# Editing an antibody against a WYL domain-containing protein

The target is a WYL domain-containing protein from Lahexavirus.

Target sequence: MAYTVLDYTNYKGDRKKRAVIPLKVRFESNNEYHGASWILEAYDVNKRRVRSFDIKQIHNPEVLENIDFTK

Starting antibody Fv, numbered sequentially along each chain: VH: EVQLVESGGGLVQPGGSLRLSCAASGFTVSDYSMHWVRQAPGKGLEWVASILLSKGRTYYADSVKGRFTISADTSKNTAYLQMNSLRAEDTAVYYCARDGDPHYIDDNQLGYWGQGTLVTVSS VL: DIQMTQSPSSLSASVGDRVTITCRASQSVYYKLAWYQQKPGKAPKLLIYSADILESGVPSRFSGSRSGTDFTLTISSLQPEDFATYYCQQYLNVPRTFGQGTKVEIK

Computed backbone of the complex, before any changes:
């Protein structure tokens, strides 16, 4: 699978590049940390697990434009 | 290390009020979501309320909305549950809990728990 | 709200047995599922989060798995200290719903 590099700021304000394999985009509400927001579920290559990313915190969202989330 | 100590439980009549406290140490309460989870005698766990003070967000189970208020005071490093209009079905051990690593929005599992405080609502 | 249906409600097993507890979510919770152990008179203790990641200090005989909305907690070789009630919990969103629990009794 091709990796996508996210330029992402986490909840503590740390801005870092993350190598991920995008899996799904979903809307989520009622979360203490992000409230209502669009969420990217992606396999984080370095963490070797699926993680959630708040799309509002992705600084290079254009990298997601060509990814097919319908699979 | 991380510790959570609940207090404020006791016997109260229906319609009464109690305020529960959760004194925290080993972390700053405003940085983590703090939760109340209750367990009626002989029953399962029920999530009640949560707060993330740093973002000003609070959430409640439908069974307690309008009657309970969760809050936190950073200067005392303590979370609270104000319980009003108490009913017999509110009888339970009330646990305070904290979620996981705030670097990640998906670490919402409850990794740390207090030992609970008993609330009995009975005439 | 997301309902968590846990089975069985109780079971009895011998030391050394393989024990399996299941939990079904009424809708997808992705990997945001935790398992807790609770002994009588004690607070719950986190065992597994993210469906299959063991909490620090939890014995490796515990494991978790996911197939769609079905989640499984497995104890590969039951020990006397594993006598407890086990709960699953989804933590995708609020309300953070729990399964009704599975009481494990050791013969």
């Amino acid at each position: 699978m091709a990796y996508t590099v996210l330029d992402y700021t986490n909840y503590k304000g740390d801005r870092k590049k993350r190598a991920v394999i995008p899996l799904k985009v979903r809307f989520e509400s009622n979360n203490e940390y992000h409230g209502a927001s669009w969420i990217l579920e992606a396999y984080d290559v370095n963490k070797r697990r699926v993680r959630s990313f708040d799309i509002k915190q992705i600084h290079n969202p254009e990298v997601l434009e060509n990814i097919d989330f319908t699979k | 290390e991380v510790q959570l100590v609940e207090s404020g439980g006791g016997l109260v009549q229906p319609g009464g009020s109690l305020r529960l406290s959760c004194a925290a140490s080993g972390f700053t309460v405003s940085d983590y979501s703090m939760h109340w989870v209750r367990q009626a005698p002989g029953k399962g766990l029920e999530w009640v309320a949560s707060i993330l003070l740093s973002k000003g967000r609070t959430y409640y189970a439908d069974s307690v909305k309008g009657r309970f208020t969760i809050s936190a005071d950073t200067s005392k490093n303590t979370a609270y549950l104000q319980m009003n209009s108490l009913r017999a079905e509110d009888t339970a051990v009330y646990y305070c809990a904290r979620d996981g690593d705030p670097h990640y929005i998906d670490d919402n599992q409850l990794g740390y728990w207090g030992q609970g405080t008993l609330v009995t609502v009975s005439s | 709200d997301i309902q968590m249906t846990q089975s069985p409600s109780s079971l009895s097993a011998s030391v050394g047995d393989r024990v399996t507890i299941t939990c079904r979510a009424s809708q997808s919770v992705y990997y945001k599922l935790a398992w807790y152990q609770q002994k009588p008179g004690k607070a719950p203790k986190l065992l597994i989060y993210s469906a299959d990641i063991l909490e620090s200090g939890v014995p490796s005989r515990f494991s978790g798995s996911r197939s769609g909305t079905d989640f499984t907690l497995t104890i590969s070789s039951l020990q006397p200290e594993d006598f407890a009630t086990y709960y699953c919990q989804q933590y995708l969103n609020v309300p953070r719903t729990f399964g009704q629990g599975t009481k494990v009794e050791i013969k």

All structures and binding outcomes here are computed predictions, and none has been measured.

## Step 1: VH S50I, VH L52I and VL Y49F

In a word, the prediction for these edits is worse. VH S50 hydrogen bonds to target E32, which isoleucine's side chain cannot do. VH I52 keeps the leucine's contacts with target E32 and Y33 but loses Y11, while VL position 49 only grazes target R49 either way. Taking a polar partner from a carboxylate is a plausible cost, though no edit is tested alone. The starting design remains the parent sequence.

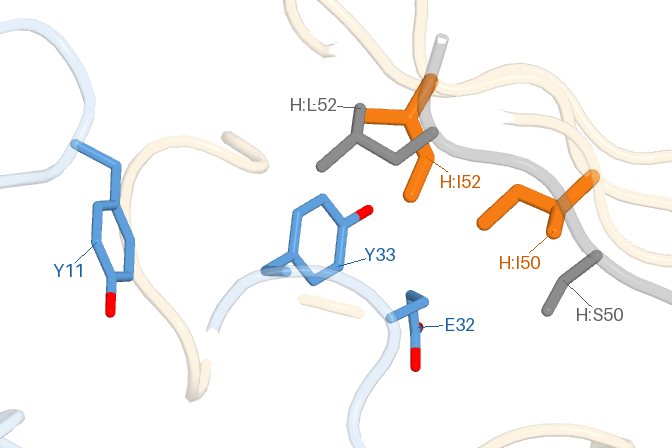
VH L52I and S50I near target Y11, E32 and Y33, with old side chains in gray, new ones in orange and target residues in blue. Each close-up shows one of several predicted models, with close polar atoms joined by dashes; the discussion ignores those that don't recur across predictions.

## Step 2: VH S33R, Y59D and N108Q

This trio appears to impair predicted binding severely. All three original residues meet one target loop: VH S33 lies against E32 and Y33, VH Y59 covers N30 through E32, and VH N108 hydrogen bonds to N31. The variant cannot be placed reliably, so its contacts are unknown. An aspartate near acidic target E32 is one suspect, and a bulky arginine in a serine's space is another.

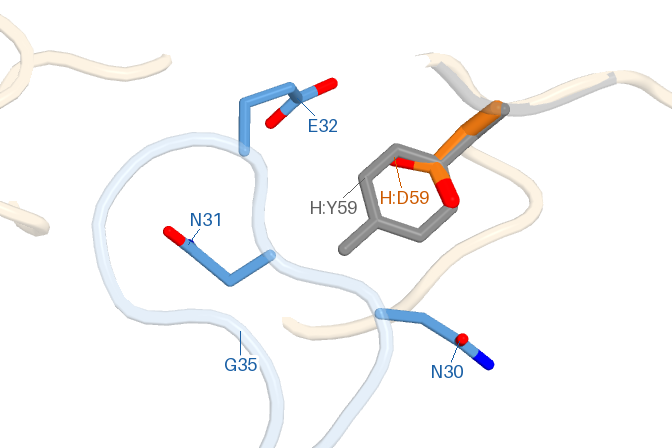
VH Y59D beside target N30, N31, E32 and G35, with the variant laid onto the parent's pose.

## Step 3: VH S50G, P102K and D106Q

According to the structural model, these edits greatly decrease binding. Glycine lacks the hydroxyl that VH S50 offers target E32, and glutamine lacks the charge that pairs VH D106 with target R51. Lysine at VH 102 adds positive charge where proline rests against target Y11 and K12. Any of these could hurt, but the modelled complex is too uncertain to say which does.

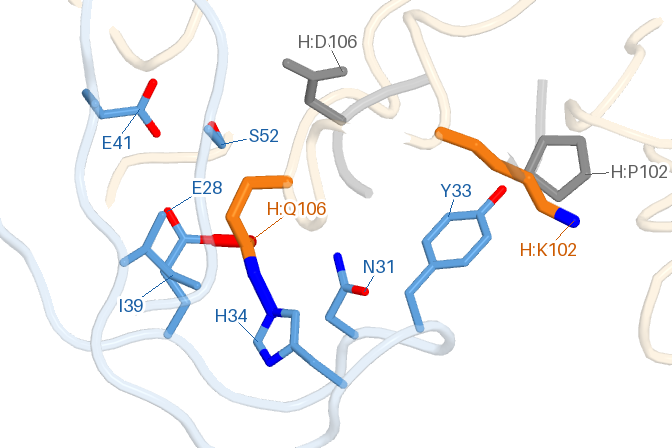
VH D106Q and P102K, shown with target residues including Y33, H34, E41 and S52.

## Step 4: VH Y32G

In the VH Y32G variant, predicted recognition of the target is far poorer. The tyrosine only brushes target Y33, so direct contacts do not explain why no dependable complex emerges. Perhaps the ring supports the shape of CDR-H1, which a flexible glycine would loosen.

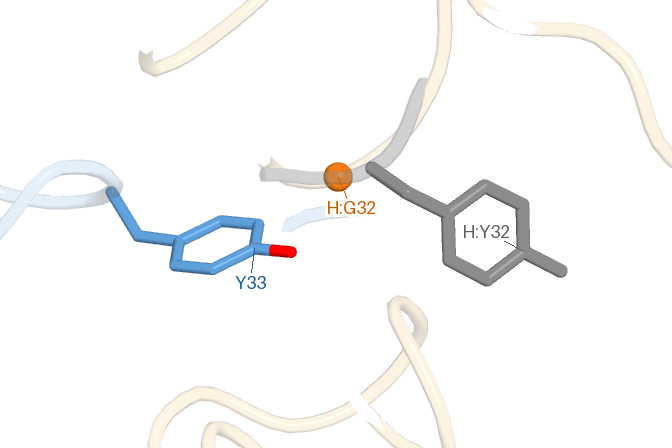
VH Y32G near target Y33, with the variant superimposed on the parent's pose.

## Step 5: VH L52M, H103L and Y104K

With these edits in place, the antibody is expected to bind worse. VH M52 touches the same target residues as the leucine, but VH L103 gives up the histidine's packing against target K12. VH Y104 sits against target K47 and R51, whereas the lysine lands near R49, a like charge. The salt bridge from VH D107 to target R51 also goes. This basic patch may be a poor home for another positive charge.

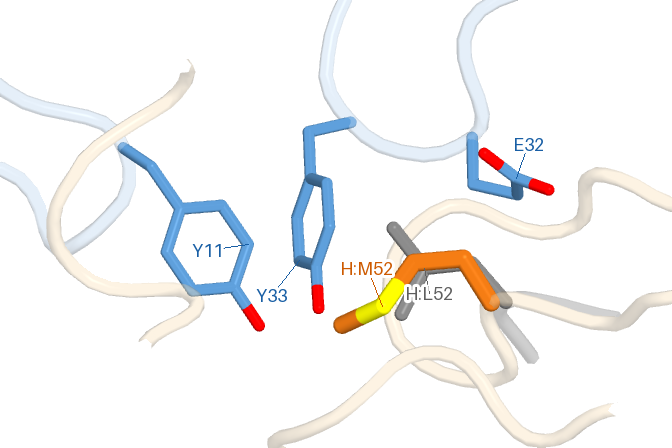
VH L52M beside target Y11, E32 and Y33.

## Step 6: VH S33T, S54E and Y104V

The short verdict on this set is much worse predicted binding, with no trustworthy arrangement of the complex. Threonine adds a methyl group where VH S33 meets target E32 and Y33, and glutamate adds charge where VH S54 skims target Y11. Valine cannot reproduce the hydrogen bond from VH Y104 to target K47. Their separate effects remain unknown.

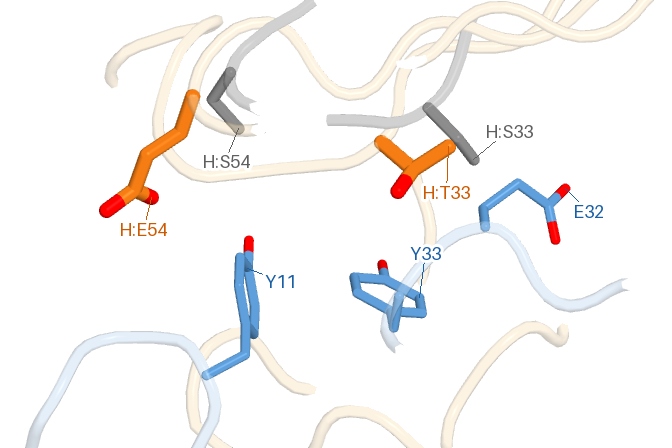
VH S33T and S54E with target Y11, E32 and Y33.

## Step 7: VH Y59K, VL Y30L and VL I53E

Together these appear to weaken modelled binding sharply. They remove two tyrosines that both pack and hydrogen bond: VH Y59 at target N31, and VL Y30 at target K24. A glutamate at VL 53 might in principle pair with neighbouring target R49, but the variant settles into no credible position from which to judge that.

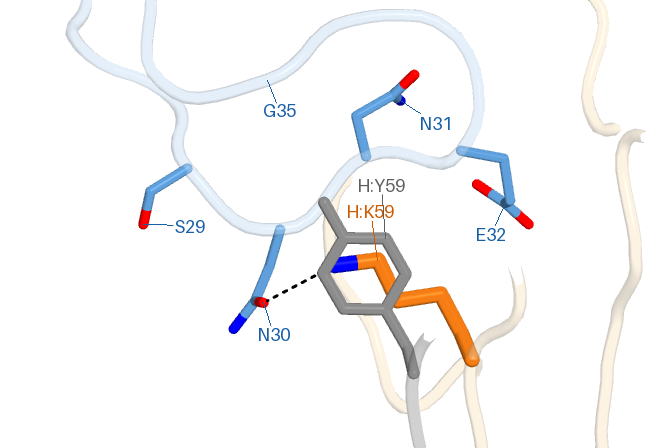
VH Y59K with target S29, N30, N31, E32 and G35.

## Step 8: VH D31G, VH K55R and VL L92R

The model has these edits reducing binding by a wide margin. In the parent sequence, VH K55 leans on target Y11, VH D31 grazes target Y33, and VL L92 lightly meets target R26, E28 and N31. Such modest contacts do not explain the drop, and the variant's own geometry is unreliable. The parent sequence is still the starting design.

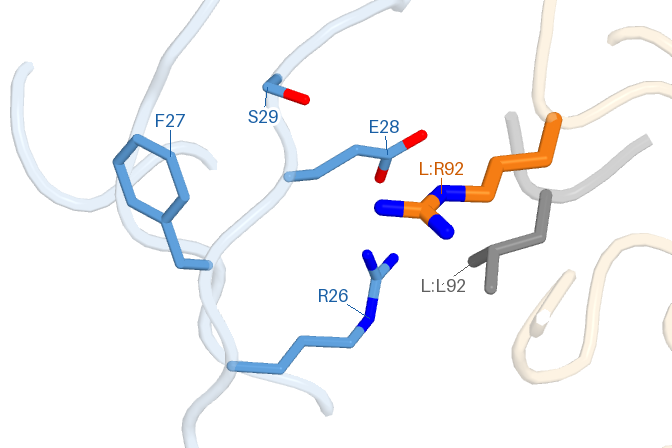
VL L92R with target R26, F27, E28 and S29.

## Step 9: VL Y30W

Predicted recognition is better in the VL Y30W variant. The tyrosine lies against target K24 and R26 and hydrogen bonds to K24. Tryptophan instead covers target L23, K24 and E41, and hydrogen bonds to E41. The indole probably suits these strands because it combines a broad nonpolar face with an NH that can donate to a carboxylate.

Elsewhere, target Y11 trades contact with VH L52 for VH I105, and VL S50 loses its hydrogen bond to target R49. VL Y30W joins the parent sequence.

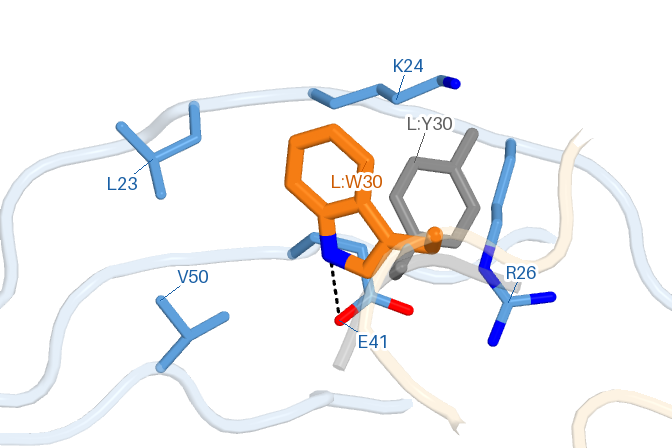
VL Y30W among target L23, K24, R26, E41 and V50.

## Step 10: VH H103G, I105P and Q109Y

Summed up briefly, the computed result is far worse. VH H103 touches target N10 and K12 and makes a backbone hydrogen bond with Y11, while the glycine holds no lasting contact. VH I105 spans target Y11, Y33, H34 and S52 through D54, but the proline here reaches only Y33. VH Y109 just skims target R49.

CDR-H3 seems to lose much of its grip in this combination, despite a new salt bridge from VH D101 to target R49. The parent sequence is unchanged.

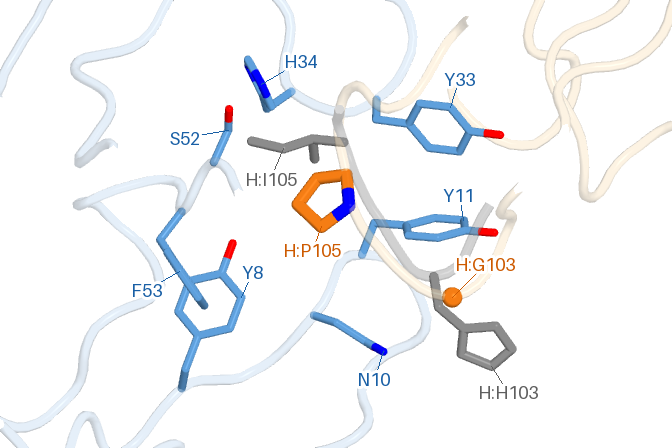
VH I105P and H103G with target residues including N10, Y11, Y33, H34 and S52.

## Step 11: VH P102G, VH I105P and VL K32R

This combination appears to improve predicted binding. VH P105 now nestles against target Y11, H34, I39 and S52 through D54, with a backbone hydrogen bond to N31. VH G102 largely lets go of target K12 and Y33, while VH Y104 gains packing with target Y8 and N10. VL R32 keeps the lysine's bonds to target E41 and S52 and adds a salt bridge to E28, although positive R26 remains close.

Since VH I105P also appears in step 10, its fit seems to depend on context. Glycine at VH 102 may give the loop freedom to seat the proline, or the arginine may supply the gain. All three edits carry forward.

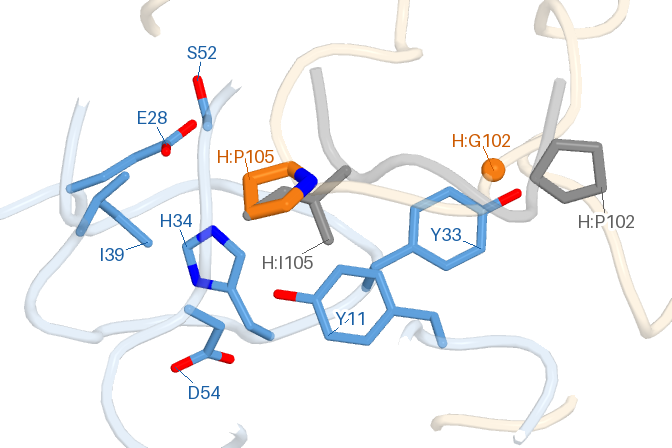
VH I105P and P102G with target residues including Y11, H34, I39, S52 and D54.

## Step 12: VH D101N, H103R and N108K

By the model's account, these edits lower binding substantially. VH K108 swaps the asparagine's hydrogen bond to target E32 for a salt bridge with E28. VH N101 loses a faint contact with target K12, VH R103 loses the histidine's hold on target N10 through K12, and VH Y104 leaves target Y8 and N10. Each edit makes CDR-H3 more positive, which may suit the nearby basic residues poorly. None is kept.

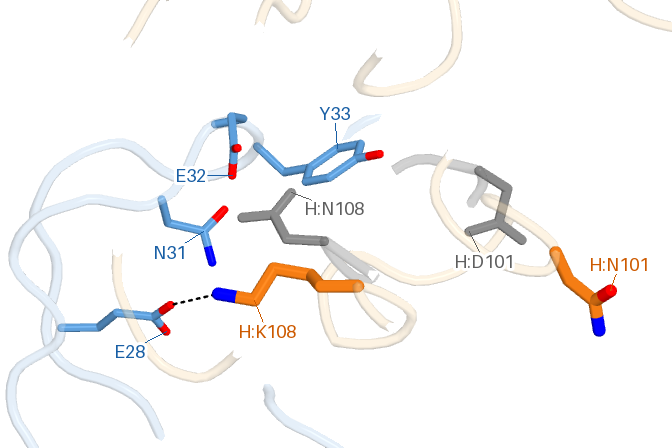
VH N108K and D101N with target E28, N31, E32 and Y33.

## Step 13: VH H103G, VH Q109Y and VL S50M

Carrying these edits, the antibody is predicted to bind better. VH G103 sheds the histidine's packing but keeps the backbone hydrogen bond to target Y11, and VH D101 gains a salt bridge with target K12. VL S50, which again hydrogen bonds to target R49 in the current parent sequence, becomes a methionine resting on target V50, a natural nonpolar pairing. VH 109 has no stable contact before or after.

Both VH edits were part of step 10, so the remodelled loop may now accommodate them, or the methionine may outweigh their cost. All three enter the parent sequence.

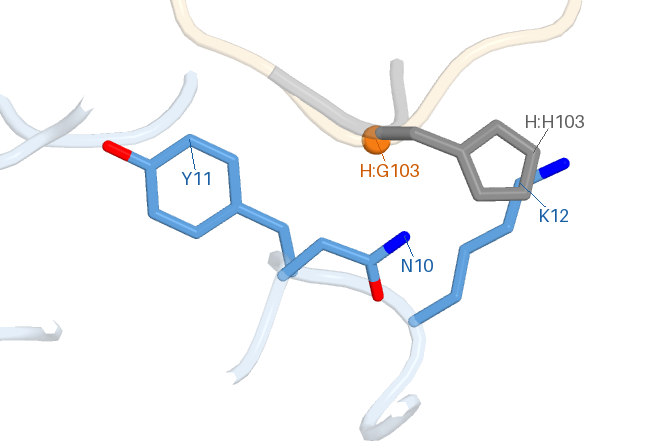
VH H103G beside target N10, Y11 and K12.

## Step 14: VL W30Y

Put simply, the forecast for this reversal is much worse. Tyrosine falls back onto target R26, giving up the tryptophan's packing with L23, K24 and E41 and its hydrogen bond to E41. Farther away, the salt bridge from VH D101 to target K12 disappears. Together with step 9, this single edit isolates a predicted preference for tryptophan in two backgrounds. VL W30 stays.

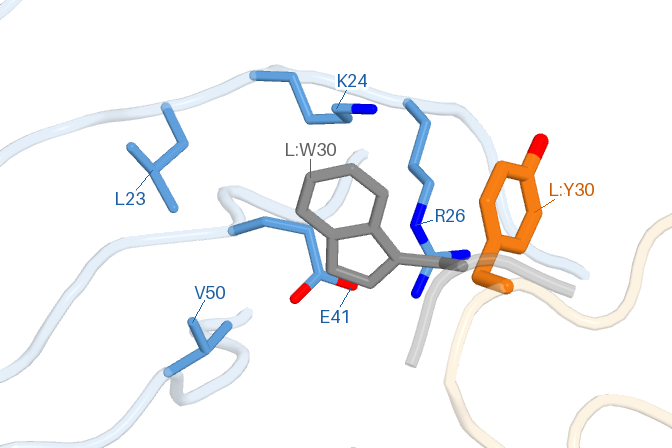
VL W30Y among target L23, K24, R26, E41 and V50.

## Step 15: VH R57S

VH R57S appears to cut computed binding drastically. The arginine hydrogen bonds to the backbone of target E32 and Y33 and lies along E32, H34 and G35. Serine scarcely reaches E32, and VH S33, S50 and L52 all lose their packing against that residue too. The long arginine probably holds this target loop against the rest of VH, and it remains in the parent sequence.

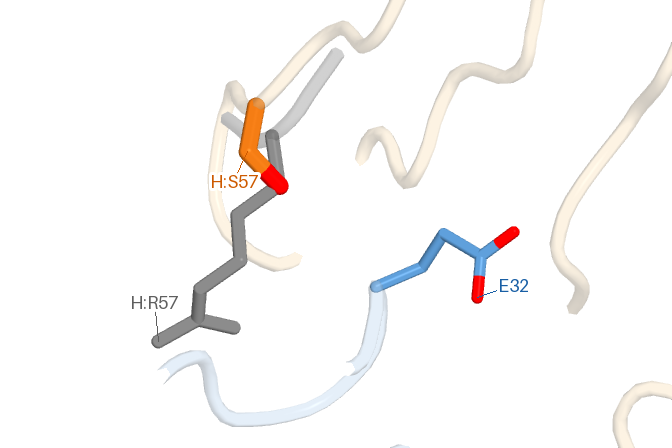
VH R57S near target E32, with the old binder laid onto the new pose.

## Step 16: VH D31Y, Y59D and Y104L

In the structural model, this set decreases binding heavily. VH Y31 gains packing against target K12, but VH D59 trades the tyrosine's hold on target N30 through E32 for a glancing contact. VH L104 keeps target Y8, R51 and F53 while losing N10 and the hydrogen bond to R18. VH S50 also lets go of target E32.

As in steps 2 and 7, removing the ring at VH 59 may loosen the hold on this loop, though other edits always accompany it. The set is dropped.

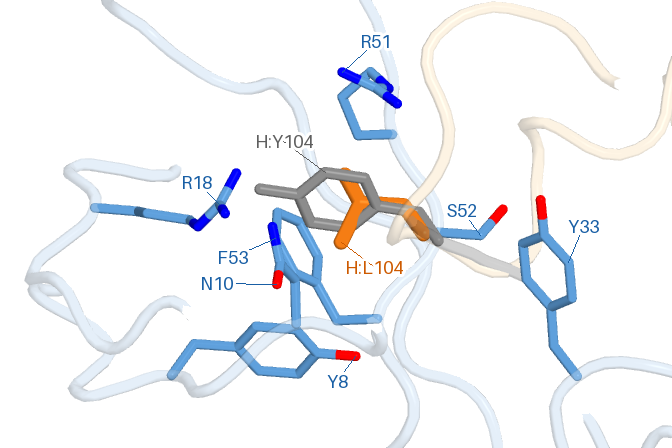
VH Y104L with target residues including Y8, N10, R18, R51 and F53.

## Step 17: VH G102R, D106S and D107P

Recognition is predicted to be far poorer in this variant, and its position on the target is unresolved. In the parent sequence, VH D106 forms salt bridges with target R49 and R51, and VH D107 also pairs with R51. The edits remove both acids and add an arginine where VH G102 grazes target K12 and Y33. Lost charge complementarity is a likely cause, and proline may distort the loop as well. The parent sequence stands.

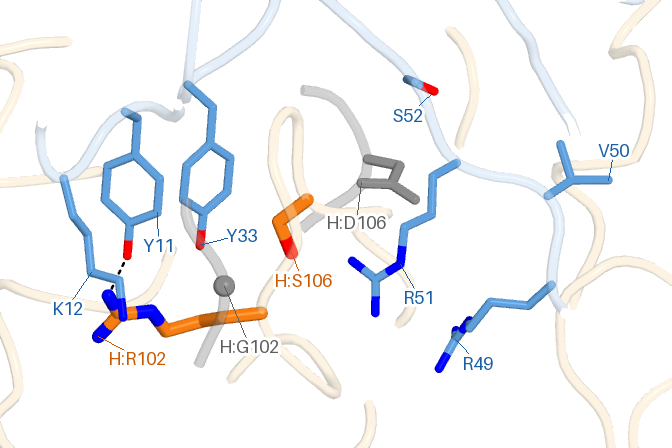
VH D106S and G102R with target residues including K12, Y33, R49, R51 and S52.

## The resulting design

The best design comes from step 13 and is predicted to bind far better than the start. It carries VH P102G, H103G, I105P and Q109Y, plus VL Y30W, K32R and S50M.

Final sequence: VH: EVQLVESGGGLVQPGGSLRLSCAASGFTVSDYSMHWVRQAPGKGLEWVASILLSKGRTYYADSVKGRFTISADTSKNTAYLQMNSLRAEDTAVYYCARDGDGGYPDDNYLGYWGQGTLVTVSS VL: DIQMTQSPSSLSASVGDRVTITCRASQSVWYRLAWYQQKPGKAPKLLIYMADILESGVPSRFSGSRSGTDFTLTISSLQPEDFATYYCQQYLNVPRTFGQGTKVEIK

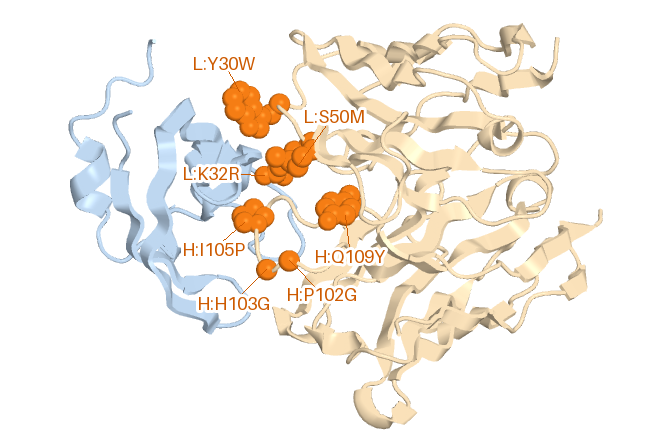
The whole final complex, with the target in pale blue, the binder in pale orange and side chains that differ from the start as orange spheres.

## What this target wants from a binder

The predictions favor a firm hold on the target loop from N30 to G35. Arginine at VH 57, bonding to the loop's backbone, has the most direct support. Tyrosine at VH 59, a small hydroxyl side chain at VH 50 and a positive charge at VL 96 help surround target E32.

On the target's strands, they favor tryptophan over tyrosine at VL 30, covering L23 and K24 and bonding to E41. Arginine at VL 32 pairs with target E28 and E41, and methionine at VL 50 meets target V50, though both arrived alongside other edits.

In CDR-H3, the favored pattern has acids at VH 101, 106 and 107 facing target K12, R49 and R51. Tyrosine at VH 104 and proline at VH 105 supply the packing, preceded by glycines at VH 102 and 103. These are best treated as a unit, since the proline fits differently in different combinations.

The predictions argue against making CDR-H3 more positive, stripping polar partners from target E32, or trimming VH R57 to serine. They also disfavor glycine at VH 32, where a tyrosine with little direct contact still seems to matter.